# Fitting a minibinder to the lipoprotein Pal

A protein surface that mixes nonpolar and charged side chains poses a chemical problem: a binder must cover the greasy parts without stranding a polar group away from water or a partner. The site considered here, on peptidoglycan-associated lipoprotein Pal from Nitrospirota, is such a surface.

Target sequence: MPIRDVFFDYDQFVIRSDAVPVLTQNATLLLNHYSDRSIVIEGHCDERGTQAYNLVLGKRRAQAVKEYLQDLGVPAERMEIVSYGKERPFCTEHSLQCWQQNRRAHFVLK

Starting binder, 92 residues: DKEKKRQKYLLKVGEFLLKMLEKDGDGEFTFEELIEAFDGDKDFVKENEKELLKAMLKEVDYFVNLYFPDASKKEKKKKAKELKKRVKKVFQ

Here is the predicted structure of the unmutated complex.
């Protein structure tokens, strides 16, 4: 059962309401199914803005997700954060749909 | 490895600007605080002083927007002008 990504609005790092059930399930999986695993939370951004700006924004997104999962009981030591800013896009088209796909926190099981 | 160093550099530039914005008002930031933001690497900061100033000034509008997302366009322009002055003062 995969740990699912969550998505953000433009220029925001606020946890969206549609991310709440996803993060709740992710926390449950981490606490029960993957109880012996750790994760890396990757912050990602769409192409708009500079690399420096998006590296910071991505870090804020990953941190917000980590804090949310901590509140749900996931130990902090099981979660690392990293920001890729706009440097590792999931979608490269210049469209609203593609930009939305890039604004995410992505999870990698370690 | 080279890419990882560049990312760390750019992240530090952005984080310093956010710290300046969080310490609102006329709070002065010093060159020593900039050195500390770069892990105390005095030689690197001095060797790259012009490049760091240029990079920070380039980023000002983006970080003002991030920190004050609900501010009007006029207010953001004023805050950007003020932040640029504070950035230049760090290097004086």
């Amino acid at each position: 059962m995969p740990i699912r990504d969550v998505f953000f609005d433009y220029d925001q790092f606020v946890i969206r309401s549609d991310a709440v059930p996803v993060l709740t399930q992710n926390a449950t999986l981490l606490l029960n199914h993957y109880s012996d695993r750790s994760i890396v939370i990757e912050g990602h951004c769409d192409e708009r803005g500079t690399q420096a700006y998006n590296l910071v924004l991505g870090k804020r997104r990953a941190q917000a997700v980590k804090e949310y999962l901590q509140d749900l009981g996931v130990p902090a030591e099981r979660m690392e954060i990293v920001s890729y800013g706009k440097e590792r896009p999931f979608c490269t088209e210049h469209s609203l749909q593609c930009w939305q796909q890039n604004r995410r926190a992505h999870f990698v099981l370690k | 490895d080279k890419e990882k160093k560049r990312q760390k550099y750019l992240l530090k530039v952005g984080e310093f600007l956010l710290k300046m914005l969080e310490k609102d008002g006329d709070g002065e930031f010093t060159f020593e605080e900039l050195i500390e933001a770069f892990d105390g690497d005095k030689d690197f900061v001095k060797e790259n002083e012009k490049e760091l100033l240029k990079a920070m000034l380039k980023e000002v509008d983006y970080f003002v927007n991030l920190y004050f997302p609900d501010a009007s366009k006029k207010e953001k322009k004023k805050k950007a002008k003020e932040l640029k002055k504070r950035v230049k003062k760090v290097f004086q």

All structures and binding outcomes here come from computational prediction, not from measurement. Every change is made to the binder, and each design is compared with the reference, meaning the best design so far.

## 1. Glu59Gln

What happens when an acid in the binder's third helix becomes a neutral amide?

Prediction: The design underperforms in silico. Neither it nor the starting binder is placed reliably on Pal, so contacts cannot say why.

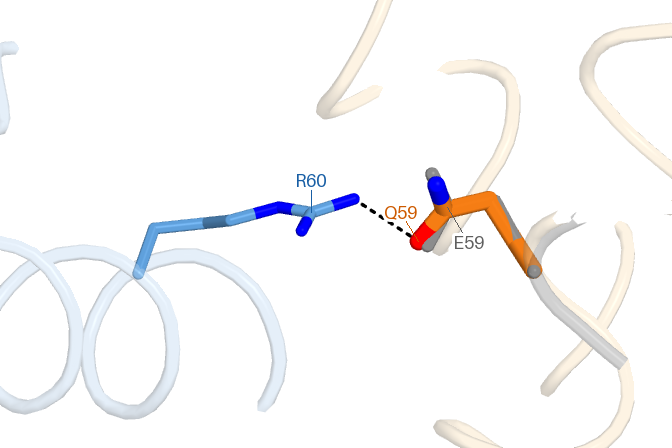
Glu59Gln near target Arg60, with the old binder laid onto the new pose; close-ups show the old side chain gray, the new one orange and target residues blue. Dashes in these pictures mark polar contacts in a single prediction; a bond that most other predictions lack is treated as absent in the text.

## 2. Leu11Phe

Does an aromatic ring suit position 11, in the binder's first helix?

Prediction: The effect is predicted to be negative. The binding arrangement remains uncertain, and leucine stays.

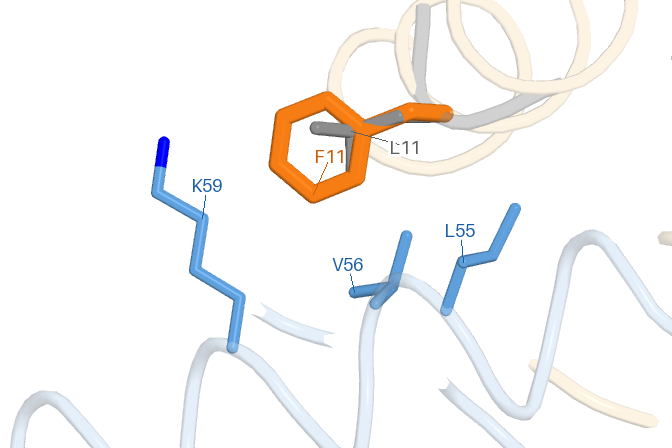
Leu11Phe with target Leu55, Val56 and Lys59.

## 3. Glu59Trp

How does bulky tryptophan compare with glutamate?

Prediction: Modelled binding is weaker, with no dependable interface to explain it.

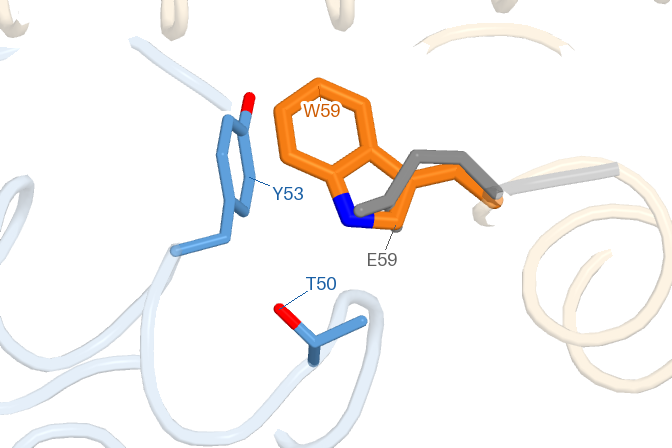
Glu59Trp with target Thr50 and Tyr53, the old binder overlaid on the new pose.

## 4. Leu11Asn

What if binder position 11 turns polar?

Prediction: The change is predicted to be damaging. Where this binder sits is also unresolved.

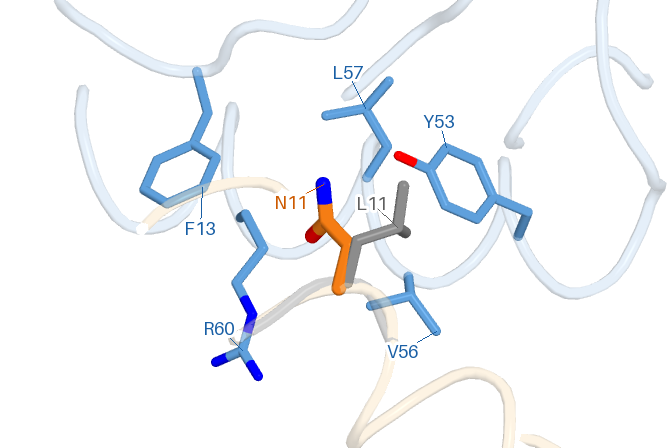
Leu11Asn with target Phe13, Tyr53, Val56, Leu57 and Arg60, the old binder overlaid on the new pose.

## 5. Glu59Asp

What comes of keeping the negative charge on a shorter side chain?

Prediction: The design is expected to bind more weakly. Without a trustworthy pose, lost reach is only a guess at the cause.

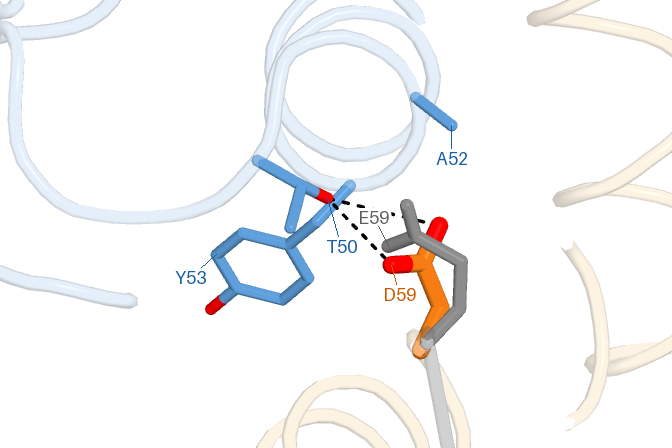
Glu59Asp with target Thr50, Ala52 and Tyr53.

## 6. Leu11Val

How does a smaller nonpolar residue fare in place of leucine?

Prediction: Valine underperforms in silico too, again with no reliable contacts to interpret.

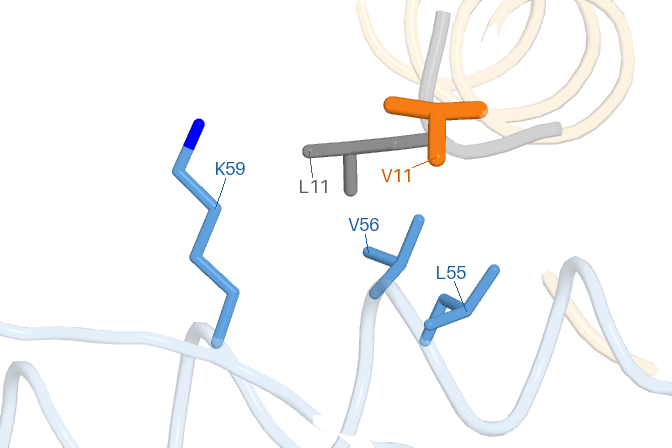
Leu11Val with target Leu55, Val56 and Lys59.

## 7. Glu59Gln/Tyr62Leu/Phe63Ile/Leu66Tyr

What if the third helix gives up a charge and has its aromatic residues rearranged?

Prediction: The computed effect is negative. The pose is still unsettled, and the changes cannot be judged separately. The starting binder remains the reference.

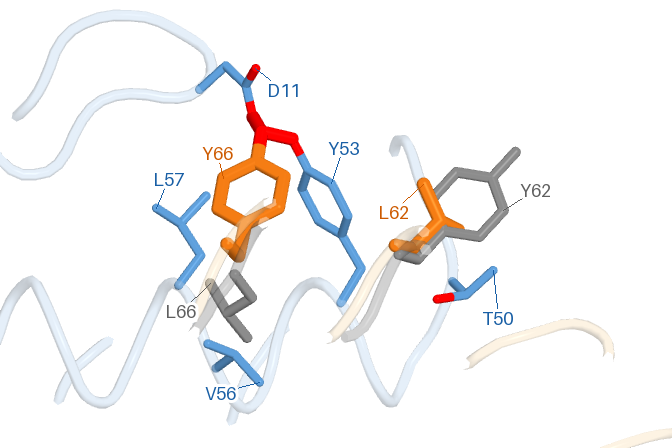
Leu66Tyr and Tyr62Leu with target Asp11, Thr50, Tyr53, Val56 and Leu57, the old binder overlaid on the new pose.

## 8. Lys23Asn

Does replacing a loop lysine with asparagine matter?

Prediction: The design outperforms the start in silico and becomes the reference. The binder now takes a credible pose, yet its Asn23 makes no consistent contact with Pal. Asparagine adopts turn conformations readily, so it may help the loop position the helices, though the contacts do not show this.

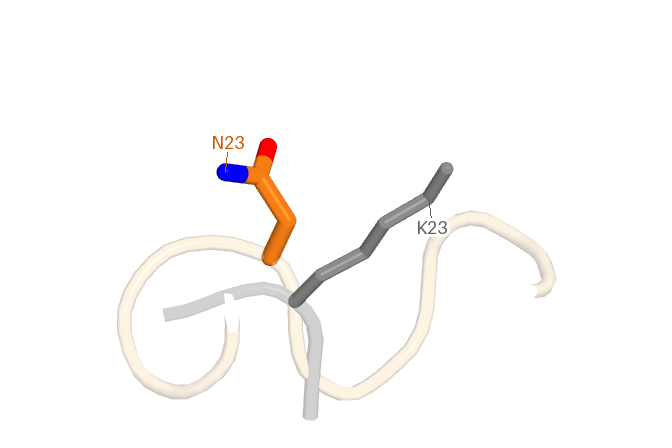
Lys23Asn, with no target residue near enough to draw.

## 9. Glu15Arg

What does reversing a charge in the first helix do?

Prediction: The design is predicted to bind far more weakly. Binder Glu15 forms a salt bridge, a pairing of opposite charges, with target Lys59. With arginine the pose becomes unreliable again, plausibly because attraction gives way to repulsion.

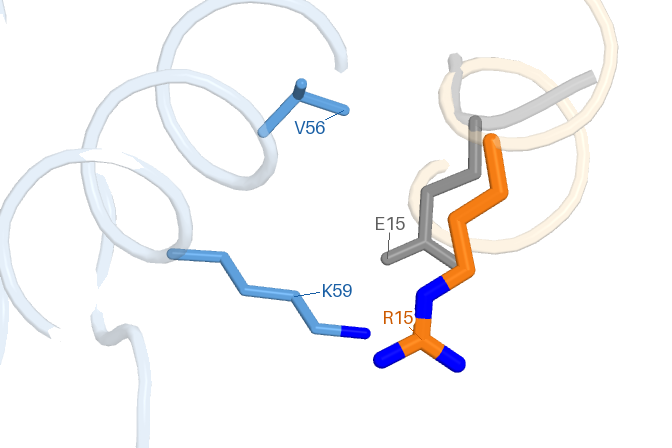
Glu15Arg with target Val56 and Lys59, the variant overlaid on the earlier design's pose.

## 10. Leu66Phe

How does a ring compare with leucine at binder position 66?

Prediction: The change is predicted to be advantageous and is kept. Leucine rests against target Tyr53, whereas phenylalanine also reaches target Phe13, probably burying more nonpolar surface. Elsewhere, binder Glu3 and Arg6 gain salt bridges to target Arg88 and Glu87, respectively.

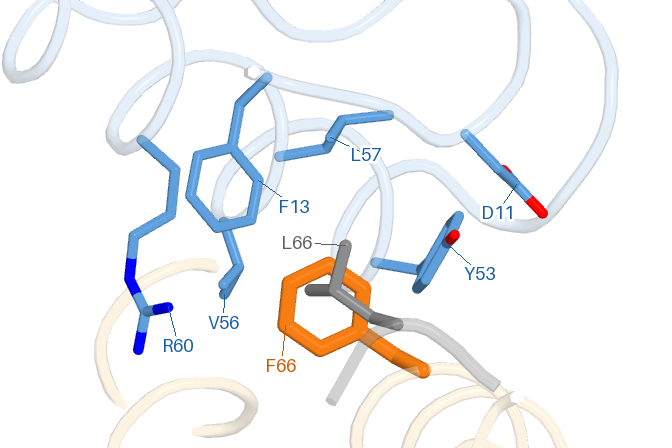
Leu66Phe with target Asp11, Phe13, Tyr53 and their neighbours.

## 11. Phe66Lys

What if that ring gives way to a flexible, positively charged side chain?

Prediction: Computed binding is much stronger, making this the reference. Binder Lys66 gives up target Phe13 but still lies against Tyr53, donates a hydrogen bond to target Tyr10, and nestles against target Asp11 in a salt bridge. Lysine seems to suit this mixed patch because its carbon chain packs while its tip meets polar partners. The gain comes even though binder Glu3 parts from target Arg88, and binder Phe63 from target Val56.

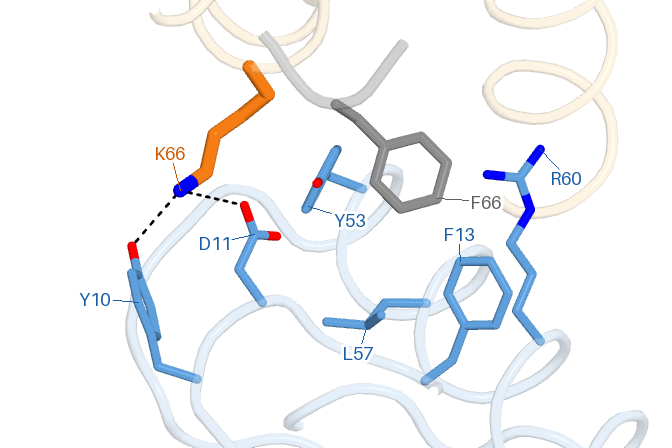
Phe66Lys with target Tyr10, Asp11, Phe13, Tyr53 and their neighbours.

## 12. Gly14Thr

What follows from adding a side chain at a glycine in the first helix?

Prediction: The modelled effect is strongly negative. Glycine only grazes target Val56, while threonine presses on target Ala52 and Val56. Binder Tyr67 gains a hydrogen bond to target Arg60, but binder Leu18 and Phe63 lose their packing against target Val56 and Ala52, respectively. The added bulk may wedge apart closely fitting surfaces.

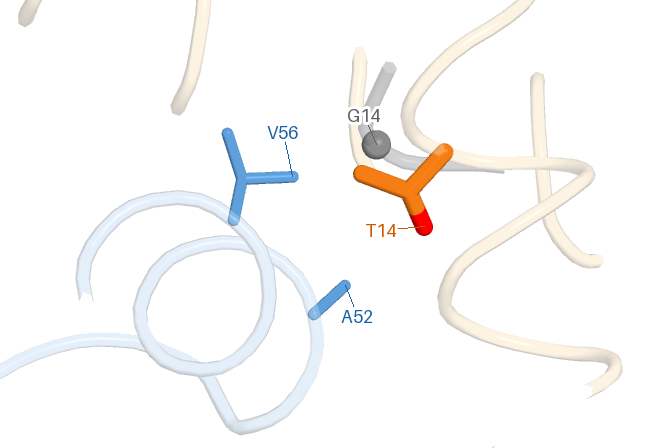
Gly14Thr with target Ala52 and Val56.

## 13. Glu59Phe

How does phenylalanine fare at binder position 59?

Prediction: It underperforms by a wide margin in silico. Both side chains lie against target Thr50 and Ala52, but only glutamate hydrogen-bonds to Thr50. The pose also shifts, and binder Leu10 leaves target Ala52. Since glutamine and aspartate fall short in the starting binder, glutamate's charge and length may both matter.

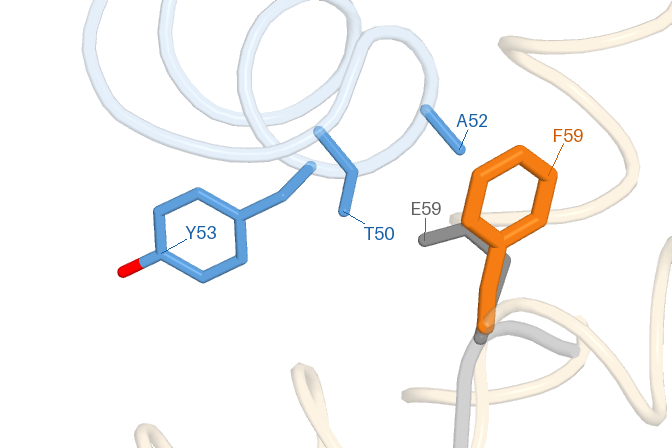
Glu59Phe with target Thr50, Ala52 and Tyr53.

## 14. Gln7Gly/Glu22Asp/Tyr62His/Phe63Ala

What happens when side chains shrink in both the first and third helices?

Prediction: The combination is predicted to be severely damaging, and no dependable pose remains. In the reference, binder Gln7 skims the surface and binder Glu22 pairs with target Arg60. Binder Tyr62 covers target Gly49, Thr50 and Tyr53, while binder Phe63 covers target Ala52 and Tyr53. Lost aromatic packing may contribute, but no single change can be blamed.

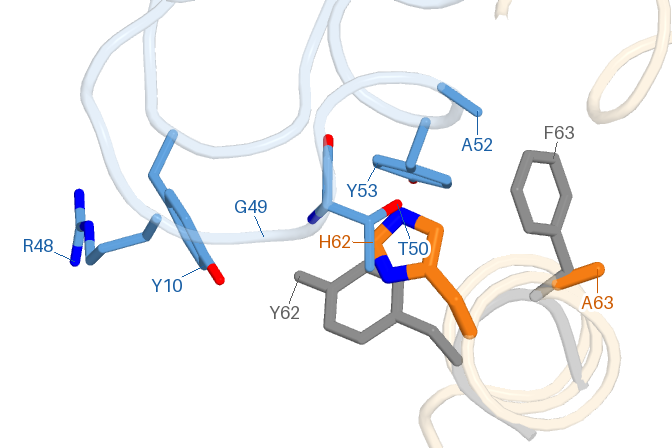
Tyr62His and Phe63Ala with target Gly49, Thr50, Ala52, Tyr53 and their neighbours, the variant overlaid on the earlier design's pose.

## 15. Glu15Arg

How does this charge reversal behave now that the binder carries Lys66?

Prediction: Once more, modelled binding is far weaker. This time the pose holds and shows binder Arg15 close to the like charge of target Lys59, where glutamate offers packing and a salt bridge. Binder Leu11 also loses contact with that lysine. This supports repulsion as an explanation.

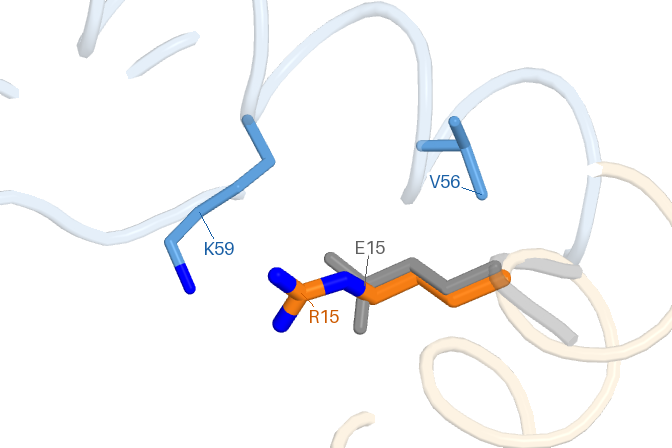
Glu15Arg with target Val56 and Lys59.

## 16. Phe63Leu

What if binder position 63 stays nonpolar but is no longer aromatic?

Prediction: The design is predicted to bind more weakly. Leucine retains target Tyr53 but misses Ala52, and binder Glu15 stops packing against target Lys59. The broader ring appears to span this patch better.

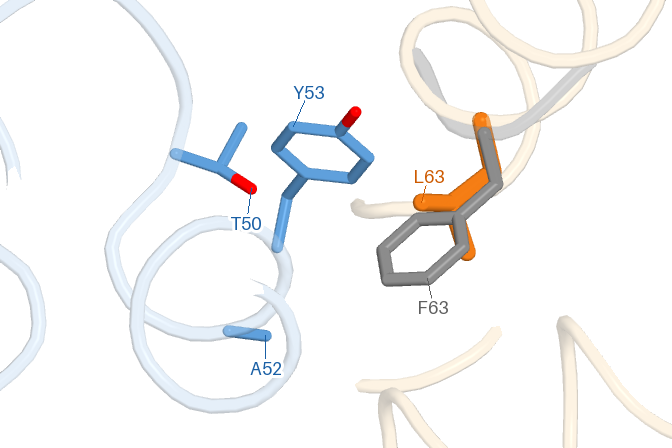
Phe63Leu with target Thr50, Ala52 and Tyr53.

## 17. Asp1Ser/Gln7Asn/Leu18Met/Ala37Ser

What do two serines, a shorter amide and a methionine do together?

Prediction: The design is predicted to bind more tightly, and all four changes enter the reference. Where binder Gln7 only brushes Pal, Asn7 hydrogen-bonds to target Gln51 and leans on target Leu55. Binder residue 18 moves its contact from target Val56 to Tyr53, and binder Glu3 regains its salt bridge to target Arg88. Positions 1 and 37 of the binder have no lasting contact before or after. The interface changes are likelier contributors, but none is tested alone.

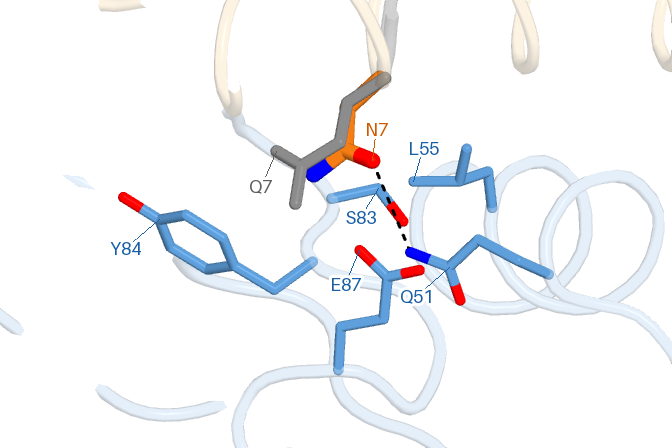
Gln7Asn with target Gln51, Leu55, Ser83, Tyr84 and Glu87.

## 18. Glu28Asp

Does shortening an acid in a binder loop matter?

Prediction: The change is predicted to be tolerated, with about the same result as the reference, and is not kept. Neither side chain engages Pal consistently.

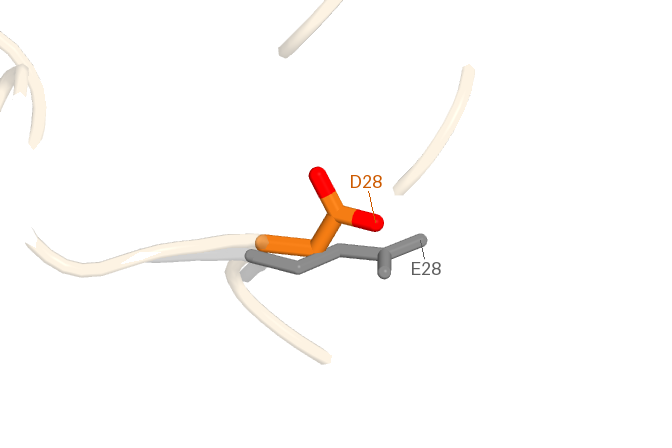
Glu28Asp, with no target residue near enough to draw.

## 19. Met18Asp

How does an acid compare with methionine at binder position 18?

Prediction: The computed effect is negative, so methionine stays. Aspartate trades packing against target Tyr53 for a salt bridge with target Arg60, while binder Asn7 switches its hydrogen bond from target Gln51 to Glu87. The new ion pair may not repay the lost packing and the cost of stripping water from a charge.

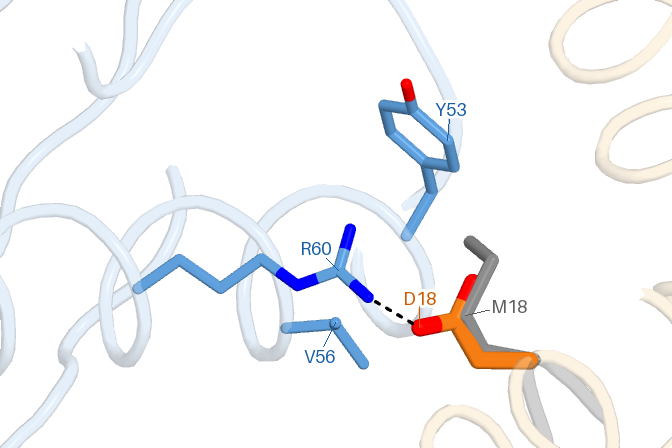
Met18Asp with target Tyr53, Val56 and Arg60.

## What Pal asks of a binder

The best design overall is design 17, which differs from the start by Asp1Ser/Gln7Asn/Leu18Met/Lys23Asn/Ala37Ser/Leu66Lys. It far outperforms the start in silico, and its interface is predicted with confidence.

Final sequence: SKEKKRNKYLLKVGEFLMKMLENDGDGEFTFEELIESFDGDKDFVKENEKELLKAMLKEVDYFVNKYFPDASKKEKKKKAKELKKRVKKVFQ

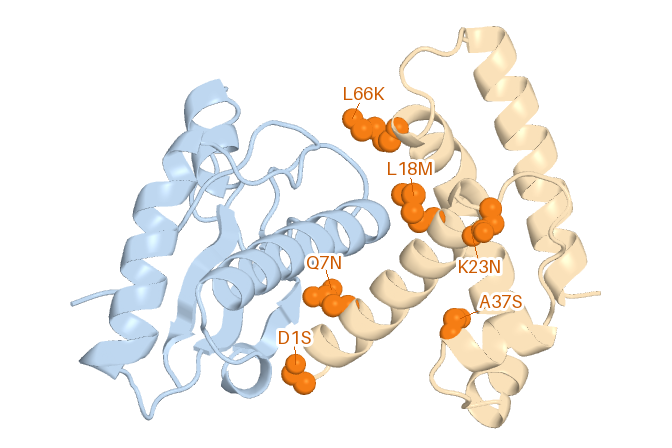
The final complex, with Pal pale blue, the binder pale orange and side chains that differ from the start as orange spheres.

The predictions favor nonpolar cover over target Ala52, Tyr53, Leu55 and Val56. The binder's first helix supplies Leu10, Leu11 and Met18, with tiny Gly14 apparently allowing a close approach, and its third helix adds the rings of Tyr62 and Phe63.

Around that core, they favor matched polar partners: lysine at binder position 66 for target Asp11 and Tyr10, glutamate at 15 for target Lys59, and glutamate at 59 for target Thr50. Binder Glu3, Asn7 and Glu22 meet target Arg88, Gln51 and Arg60, respectively, although their separate contributions are untested. Away from the contacts, asparagine is preferred to lysine at binder position 23.

In the binder, the predictions argue against a positive charge at 15, added bulk at 14, an aromatic ring at 59, a smaller side chain at 63 and an acid at 18. A new contact has to be weighed against those it displaces.